A binder for this site had to satisfy two kinds of chemistry at once. The surface, mostly helical, on a DUF302 domain-containing protein from Actinomycetota, mixed leucine, valine and phenylalanine, which favor burial, with glutamate, lysine and arginine, which need water or polar partners. The binder was a nanobody, and a script chose replacements one step at a time on the best design so far, called the parent. All structures and binding outcomes here came from a predictive model, and none was measured.

Target sequence: MEAIEKFVDGDIATVEPRVREELVKRGFGVLTEIDVAATLKAKIGVERNPLKILGACNPGFANRALEADPTVALMMPCNVVLSQEGNQVRISAVDPTMMMDSPGMKALADEAVELLRAAVSAV

Starting nanobody: QVQLVESGGSLVQPGGSLRLSCAASGRTSNILLMGWFRQAPGKEREFVAAITWIIGSTNYADSAKGRFTLSRDNTKNTVYLQMNSLKPDDTAVYYCAALVVLRRYDEYETSYYWGQGTQVTVSS

Computed backbone of the complex, before any changes:
């Protein structure tokens, strides 16, 4: 699966606020978050590099996608993953057009992709 | 390439209402969204509201939710910000903004275009 991706110098604590700000400016609210490293340490005692998952949602797109195909809910919200890799944070998001195969949704999905890509690019 | 012209800024009393407008002209075909930012004296420019162009979804900063409504007129490439229940903290220069896709080389690029700003003052 092709993802939207960027590496940004710094740590997750510094990068995450910028990611949230750029997402909101482009119409994506953050609905959920998972601190994977903290969760794995708490649950099974595993140490790993920091990794955090943000569930981003553009409500207009989400509503239209659900009207077209309710099973899209299995792939929602759009995850934006922050992974610590040395002195950089890898920011990754799934291209939502890879999950939508409907001709009537193409313009909307393309705009959603462009907005999400613009948010990641601006961090 | 994109020109943005704001209007509607004024002095109003607390609790009052005001409507800002912004018209886009020039190369408007690559606009992803339009909206409003504001800047109070001595503070950084902050996001207020935006509408995504094709999807038509609006998004608001927490400080604007419930009081401000963003809408658009598709036939005129114009967005409006209806501001109700205004507070002294809303005093700022309000800037219209358009996010535009620019595609350079192999790298993806977008940029904001800005209007000149319109002053909103909320005072007794």
């Amino acid at each position: 699966m092709e993802a939207i991706e960027k590496f940004v110098d710094g740590d997750i604590a510094t990068v995450e606020p910028r990611v949230r700000e750029e997402l909101v400016k482009r119409g994506f609210g953050v609905l959920t978050e998972i601190d994977v490293a903290a969760t794995l340490k708490a649950k099974i005692g595993v140490e790993r590099n920091p990794l955090k998952i943000l569930g981003a949602c553009n409500p207009g797109f989400a509503n239209r996608a659900l009207e077209a195909d309710p099973t899209v809910a299995l792939m929602m919200p759009c995850n934006v993953v922050l992974s610590q890799e040395g002195n950089q944070v890898r920011i990754s998001a799934v291209d939502p057009t890879m999950m939508m195969d409907s001709p009537g949704m193409k313009a909307l999905a393309d705009e959603a992709v462009e907005l999400l890509r613009a948010a990641v690019s601006a961090v | 390439q994109v020109q943005l012209v704001e209007s509607g800024g004024s002095l109003v009393q607390p609790g009052g209402s005001l409507r800002l407008s912004c018209a886009a002209s020039g190369r408007t075909s690559n606009i992803l969204l339009m909206g409003w930012f504001r800047q109070a004296p001595g503070k950084e420019r902050e996001f207020v509201a935006a509408i995504t162009w094709i999807i038509g979804s609006t998004n608001y900063a927490d400080s604007a939710k419930g009081r401000f409504t963003l809408s658009r007129d598709n036939t005129k490439n114009t967005v409006y910000l209806q501001m109700n229940s205004l507070k002294p903290d809303d005093t700022a220069v309000y800037y219209c903004a358009a996010l535009v896709v620019l595609r350079r080389y192999d790298e993806y690029e977008t940029s904001y275009y800005w209007g000149q700003g319109t002053q909103v003052t909320v005072s007794s």

Residues were numbered sequentially along each chain, without an antibody numbering scheme. In the starting model, the nanobody's CDR2 loop lay against target Glu111 and its nonpolar neighbors, framework Phe37 and Phe47 met target Lys25, and CDR3 reached target Glu114 and Ala118. Every replacement below was made in the nanobody.

The first step was T52F/S57K, in CDR2. Thr52 had rested on target Leu115, and Ser57 had hydrogen-bonded to the backbone of target Gly60. According to the prediction, the variant bound far worse than the starting design, which remained the parent. The model could not place it reliably. Both new side chains were much larger and may have crowded the loop, though their effects could not be separated.

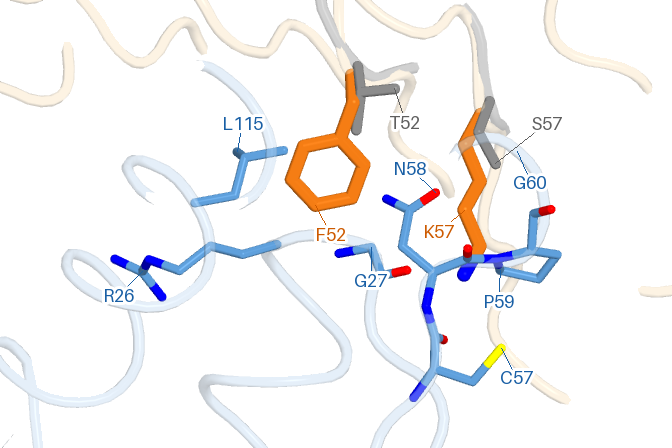
T52F/S57K overlaid on the parent's pose near target Asn58, Gly60 and Leu115, with old side chains gray, new ones orange and target residues blue. Here and below, any dashes link polar atoms that lie close in one sampled model; the text follows the consensus of the predictions, so the two can differ.

L33A/S57P shortened CDR1 Leu33, which had grazed target Lys25, Arg26 and Leu115, and again removed the serine bonded to target Gly60. The pair was likely to be strongly detrimental to binding and was dropped. No dependable complex emerged. Proline restricts the backbone and alanine leaves space unfilled, so either could have disturbed the loops.

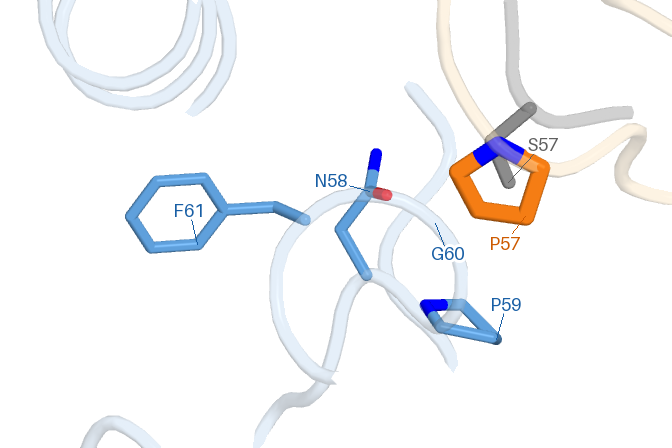
S57P overlaid on the parent's pose beside target Pro59, Gly60 and Phe61.

W53R changed a CDR2 residue that had hydrogen-bonded to target Glu111 through its backbone. With W53R in place, predicted binding stayed about level, and the parent was kept. Arg53 made the same bond, which suggested that the main chain mattered more here than the side chain. Elsewhere, Thr52 gained a hydrogen bond to target Glu111 and Arg104 a salt bridge to target Glu114, while Ser57 lost its bond to target Gly60.

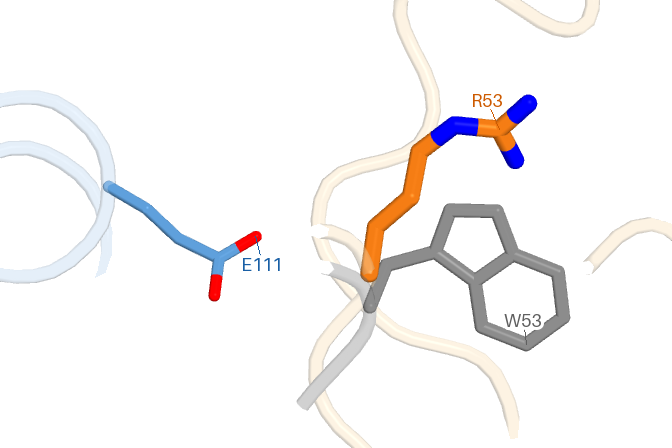
W53R beside target Glu111.

T52Q/Y108R replaced the threonine on target Leu115 and a CDR3 tyrosine that had packed against and hydrogen-bonded to target Glu114. The model had this variant binding better, and it became the parent. Gln52 kept the Leu115 contact and reached target Asn58 with a hydrogen bond. Arg108 lay against Glu114 and formed a salt bridge with it, despite the nearby positive charge of target Arg117. Leu33 also settled onto target Leu115 and Val101 onto Glu114, while the Ser57 bond to target Gly60 disappeared. The longer amide and the charge pairing were both plausible contributors, but neither was tested alone.

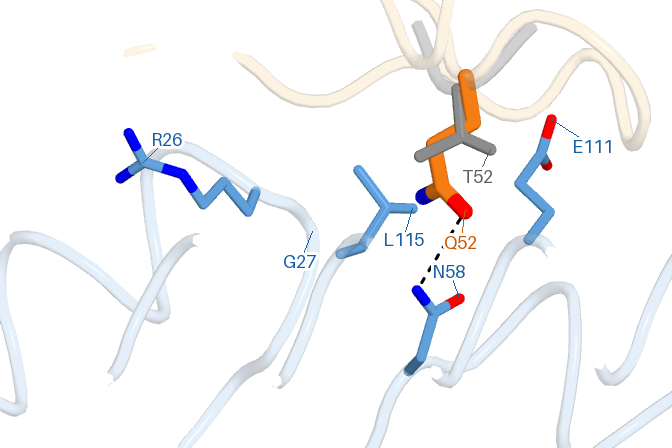
T52Q among target Arg26, Asn58, Glu111 and Leu115.

R108W then exchanged the arginine paired with target Glu114 for tryptophan. It was expected to be highly detrimental relative to the parent and was not kept. The variant had no trustworthy pose. A bulky, neutral indole cannot form a salt bridge, which may have left the glutamate poorly served. Fit may also have mattered, since the starting design had accommodated a neutral tyrosine here.

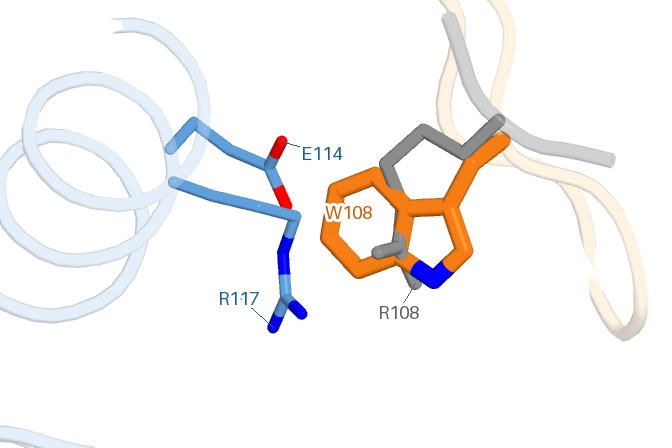
R108W overlaid on the parent's pose near target Glu114 and Arg117.

Y112W enlarged a CDR3 aromatic residue that had only brushed target Arg26. With tryptophan in place, modelled binding rose, and the replacement was carried forward. Trp112 packed against Arg26, although Val101 came away from target Glu114. The broader ring probably covered the arginine better, as an indole offers a good surface for both its aliphatic stem and its flat, charged tip.

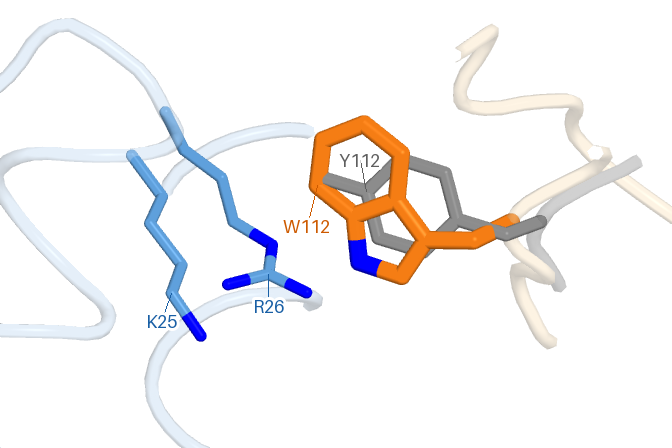
Y112W beside target Lys25 and Arg26.

S57G removed a side chain that by now made only slight contact with target Gly60. According to the prediction, the variant bound about as well as the parent, which stayed unchanged. Gly57 had no lasting target contact, Asn59 gained a hydrogen bond to the backbone of target Lys25, and Arg108 stopped packing on target Glu114. The serine thus seemed dispensable in this parent, though that did not mean larger or more rigid residues would fit.

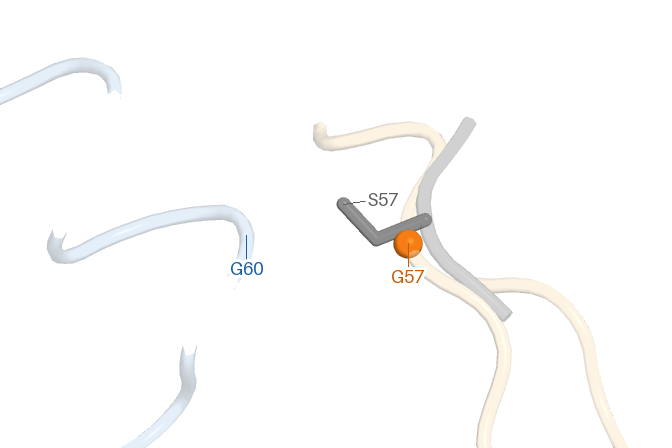
S57G near target Gly60.

I55V/L99A trimmed two nonpolar side chains. Ile55 had nestled among target Gly60, Phe61, Arg64 and Leu108 while its backbone bonded to target Glu111, and CDR3 Leu99 had leaned on target Arg26. The pair was likely very detrimental to binding and was discarded. The model found no convincing arrangement. Shorter side chains could have left gaps at either patch, and the step did not show which mattered more.

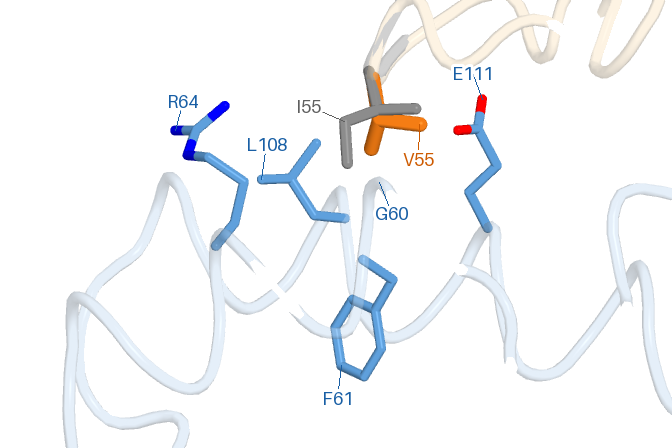
I55V overlaid on the parent's pose among target Gly60, Phe61, Arg64, Leu108 and Glu111.

Q52D/N59K put charges at two neutral CDR2 positions. Gln52 had contacted target Asn58 and Leu115, while Asn59 had hydrogen-bonded to the backbone of target Val24 and packed against target Gly27. With both in place, computed binding fell sharply, so the parent stood. The pose was uncertain. Aspartate may have been too short to do the glutamine's job, and lysine may have been unwelcome near target Lys25 and Arg26.

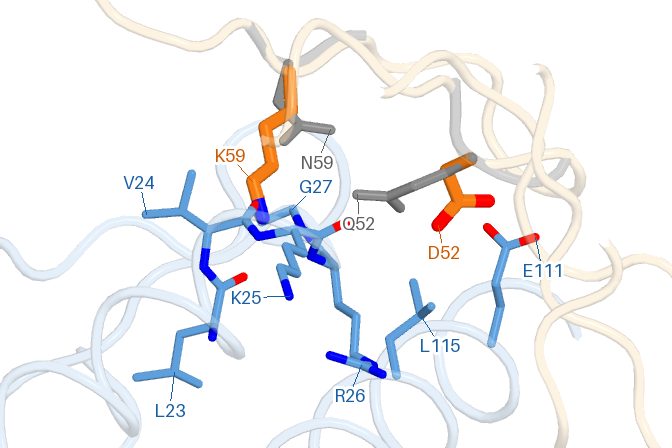
Q52D/N59K overlaid on the parent's pose near target Val24, Lys25, Arg26, Gly27 and Leu115.

Q52E/R108Y turned the amide bonded to target Asn58 into an acid and restored tyrosine in place of the arginine paired with target Glu114. The variant was predicted to bind far worse than the parent and was set aside. It could not be positioned with confidence. Glutamate has nearly the shape of glutamine but cannot donate a hydrogen bond when charged, and would have brought negative charge toward target Glu111. The loss of the salt bridge could equally have contributed.

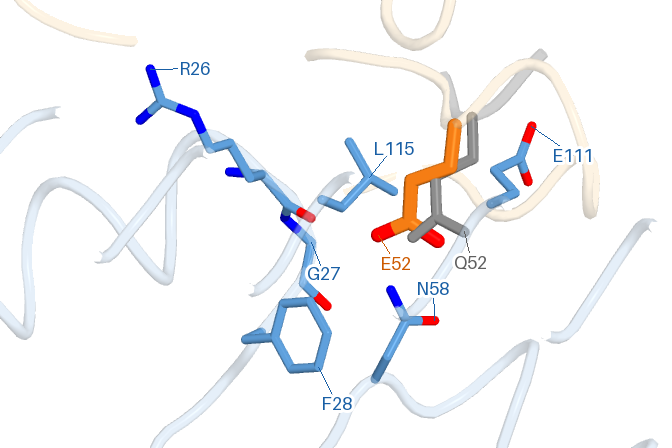
Q52E overlaid on the parent's pose near target Arg26, Asn58, Glu111 and Leu115.

L99K/W112S changed both CDR3 residues that had packed against target Arg26. The model judged the pair strongly detrimental to binding, and it was not adopted. No reliable pose was obtained. Together, the replacements probably stripped the arginine of its nonpolar and aromatic cover while putting a like charge beside it.

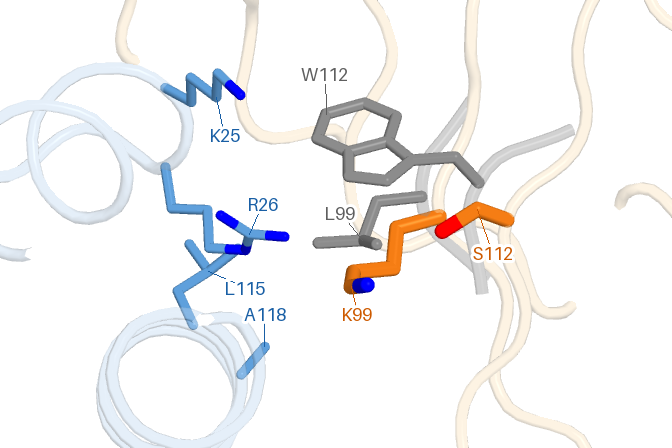
L99K/W112S overlaid on the parent's pose near target Lys25, Arg26, Leu115 and Ala118.

Q52Y/I55H placed rings where glutamine had met target Asn58 and Leu115 and isoleucine had sat between target Phe61 and Leu108. With these in place, predicted binding dropped steeply, and the parent was retained. The model did not settle on a complex. Tyrosine may have been too bulky, as phenylalanine may have been there earlier, or histidine too flat and polar for the isoleucine's niche.

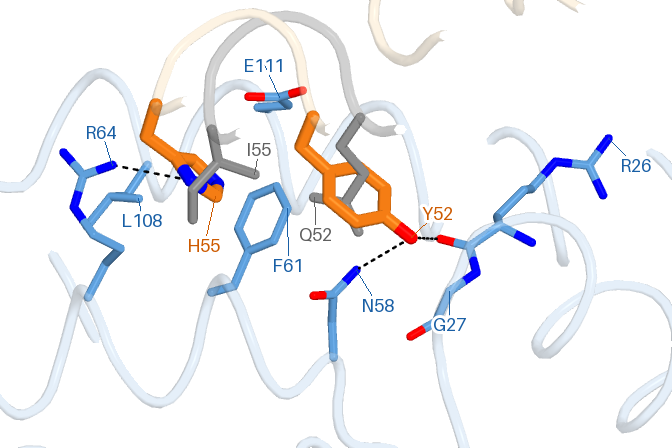
Q52Y/I55H among target Asn58, Phe61, Arg64, Leu108 and Glu111.

N59Y/L99I altered the asparagine bonded to the backbone of target Val24 and the leucine on target Arg26. According to the prediction, the variant bound far worse than the parent, and it too was dropped. Its placement was unreliable. A tyrosine could hardly have reproduced the short amide's bond beside target Gly27, although isoleucine's different branching might also have spoiled the packing.

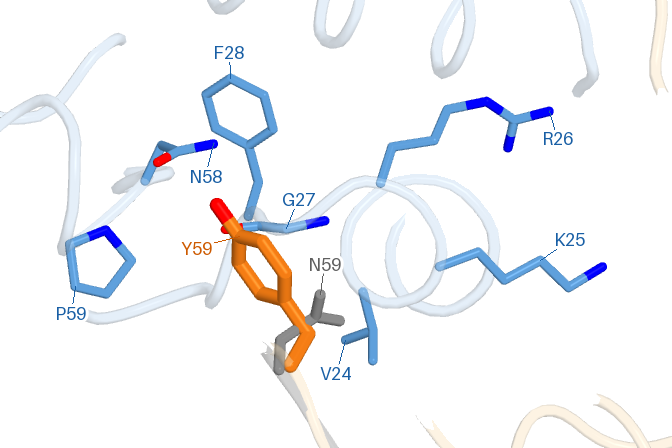
N59Y overlaid on the parent's pose near target Val24, Lys25, Arg26 and Gly27.

Q52I/I54L replaced the glutamine at target Asn58 and Leu115, along with Ile54, which had packed against target Ala107, Leu108 and Glu111 and bonded to Glu111 through its backbone. The pair was likely to be severely detrimental to binding and was not carried forward. Ile52 touched target Phe61 and Leu115 but could not bond to Asn58, and Leu54 touched only Leu108 and Glu111. The backbone bonds from nanobody positions 53, 54 and 55 to Glu111 all vanished. The loop had apparently shifted, and nonpolar contact did not make up for it.

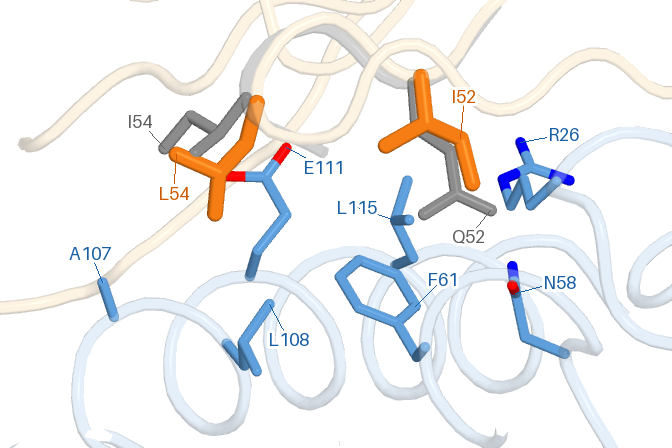
Q52I/I54L among target Asn58, Phe61, Ala107, Leu108, Glu111 and Leu115.

V101K/T110F changed two CDR3 residues. Val101 had no persistent target contact in the parent, and Thr110 had rested on target Ala118. With the pair in place, modelled binding rose, and this variant became the parent. Lys101 packed against target Glu114 and formed a salt bridge with it, while Arg108 gave up its own. Phe110 spread over target Arg117 and Ala118. Nanobody Glu109 also paired with Arg117, although Glu109 lay close to Glu114, and Lys101 close to Arg117, each a like charge. The gain may have come from the rearranged charges, the wider aromatic cover or both.

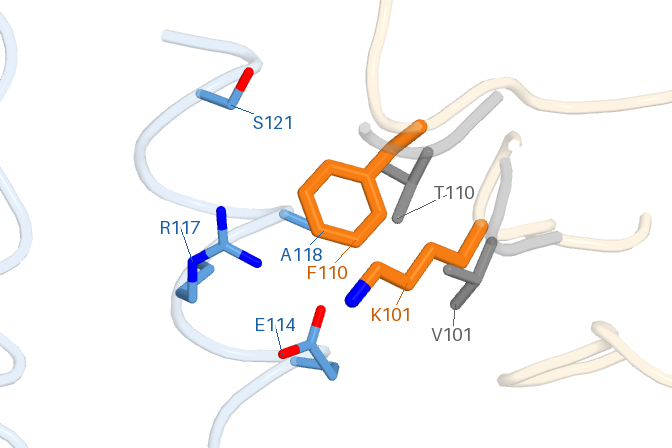
V101K/T110F beside target Glu114, Arg117, Ala118 and Ser121.

I54D/I55N made both CDR2 isoleucines polar. Each had bonded through its backbone to target Glu111, with Ile54 also lying against that residue and Ile55 against the patch around target Phe61 and Leu108. The variant was predicted to bind far worse than the parent and was rejected. No credible pose remained. Aspartate probably repelled Glu111, and asparagine would have been a poor partner for the nonpolar patch.

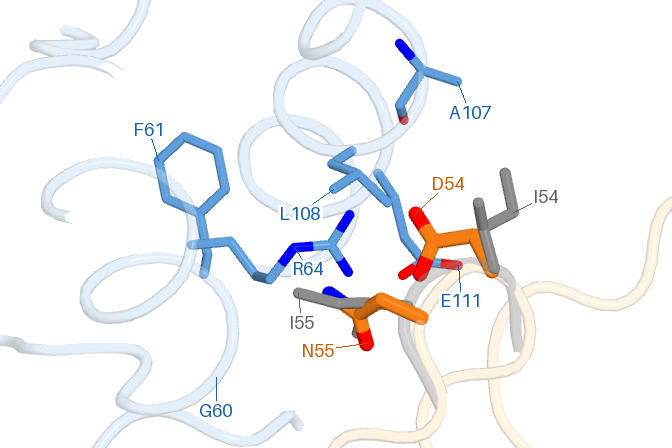
I54D/I55N overlaid on the parent's pose near target Phe61, Ala107, Leu108 and Glu111.

I55R/N59H replaced the isoleucine packed against target Gly60, Phe61, Arg64 and Leu108 and the asparagine bonded to target Val24. The pair was expected to be highly detrimental to binding, leaving the parent in place. The model gave no dependable geometry. Arginine would have carried a charge into a largely nonpolar niche next to Arg64, and histidine may have missed the backbone bond.

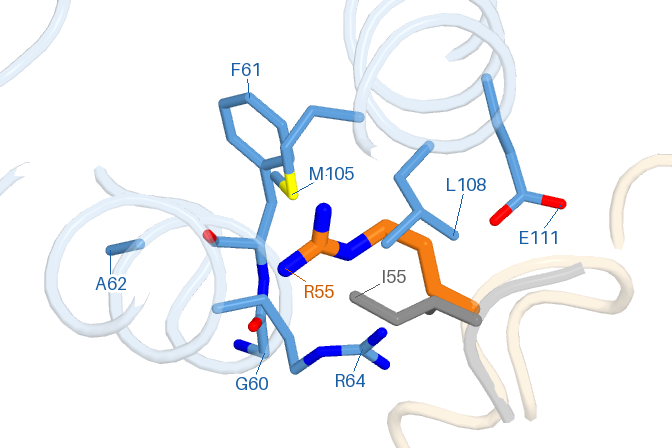
I55R overlaid on the parent's pose near target Gly60, Phe61, Arg64, Leu108 and Glu111.

I54F changed only the isoleucine that had packed against and backbone-bonded to target Glu111. With it in place, computed binding fell sharply, and it was not kept. Phe54 touched target Phe61, Leu108 and Glu111, and Arg108 regained its salt bridge to target Glu114, again near target Arg117. However, positions 53, 54 and 55 lost their backbone bonds to Glu111, and Ile55 left Leu108. As in the variant containing leucine here, the loop seemed displaced, suggesting that isoleucine's branching close to the backbone helped hold it in position.

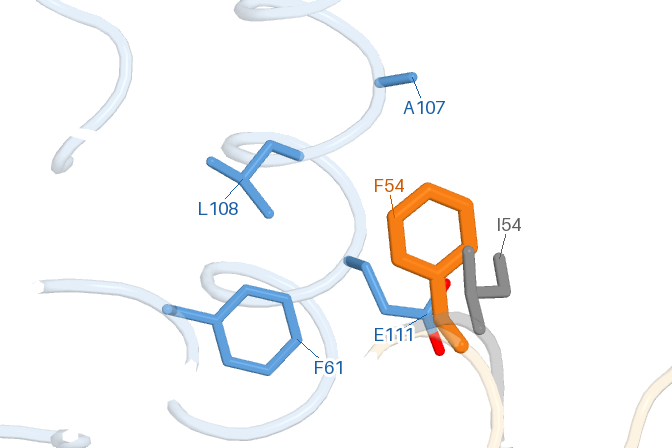
I54F among target Phe61, Ala107, Leu108 and Glu111.

The best design overall carried T52Q/V101K/Y108R/T110F/Y112W. It was predicted to bind far better than the starting nanobody, with a confidently modelled interface.

Final nanobody: QVQLVESGGSLVQPGGSLRLSCAASGRTSNILLMGWFRQAPGKEREFVAAIQWIIGSTNYADSAKGRFTLSRDNTKNTVYLQMNSLKPDDTAVYYCAALVKLRRYDEREFSWYWGQGTQVTVSS

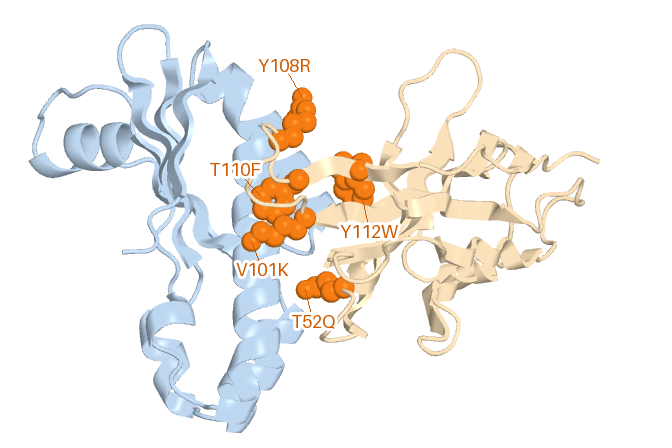
The final complex, with the target pale blue, the nanobody pale orange and the side chains that differ from the start as orange spheres.

The predictions favored a CDR2 loop whose backbone at positions 53 to 55 bonded to target Glu111, with isoleucine at 54 and another at 55 filling the niche by target Phe61 and Leu108. Position 53 tolerated arginine, and 57 tolerated glycine. Neutral amides were favored at 52, reaching target Asn58, and at 59, meeting the backbone of target Val24, although both positions were only varied in pairs. Around this core, the best model had Leu32 and Leu33 on target Leu115, Phe37 and Phe47 on target Lys25, and Leu99 with the broad ring of Trp112 on target Arg26. On the CDR3 side, the predictions favored a positive partner for target Glu114, first Arg108 and later Lys101, with Glu109 and aromatic Phe110 at target Arg117 and Ala118.

They disfavored tryptophan at 108, phenylalanine at 54, and variants that put acids or rings at 52, shortened 55 or made it polar, enlarged 59, or uncovered target Arg26. Above all, added packing or a salt bridge did not rescue predicted binding once the loop's backbone had lost hold of target Glu111.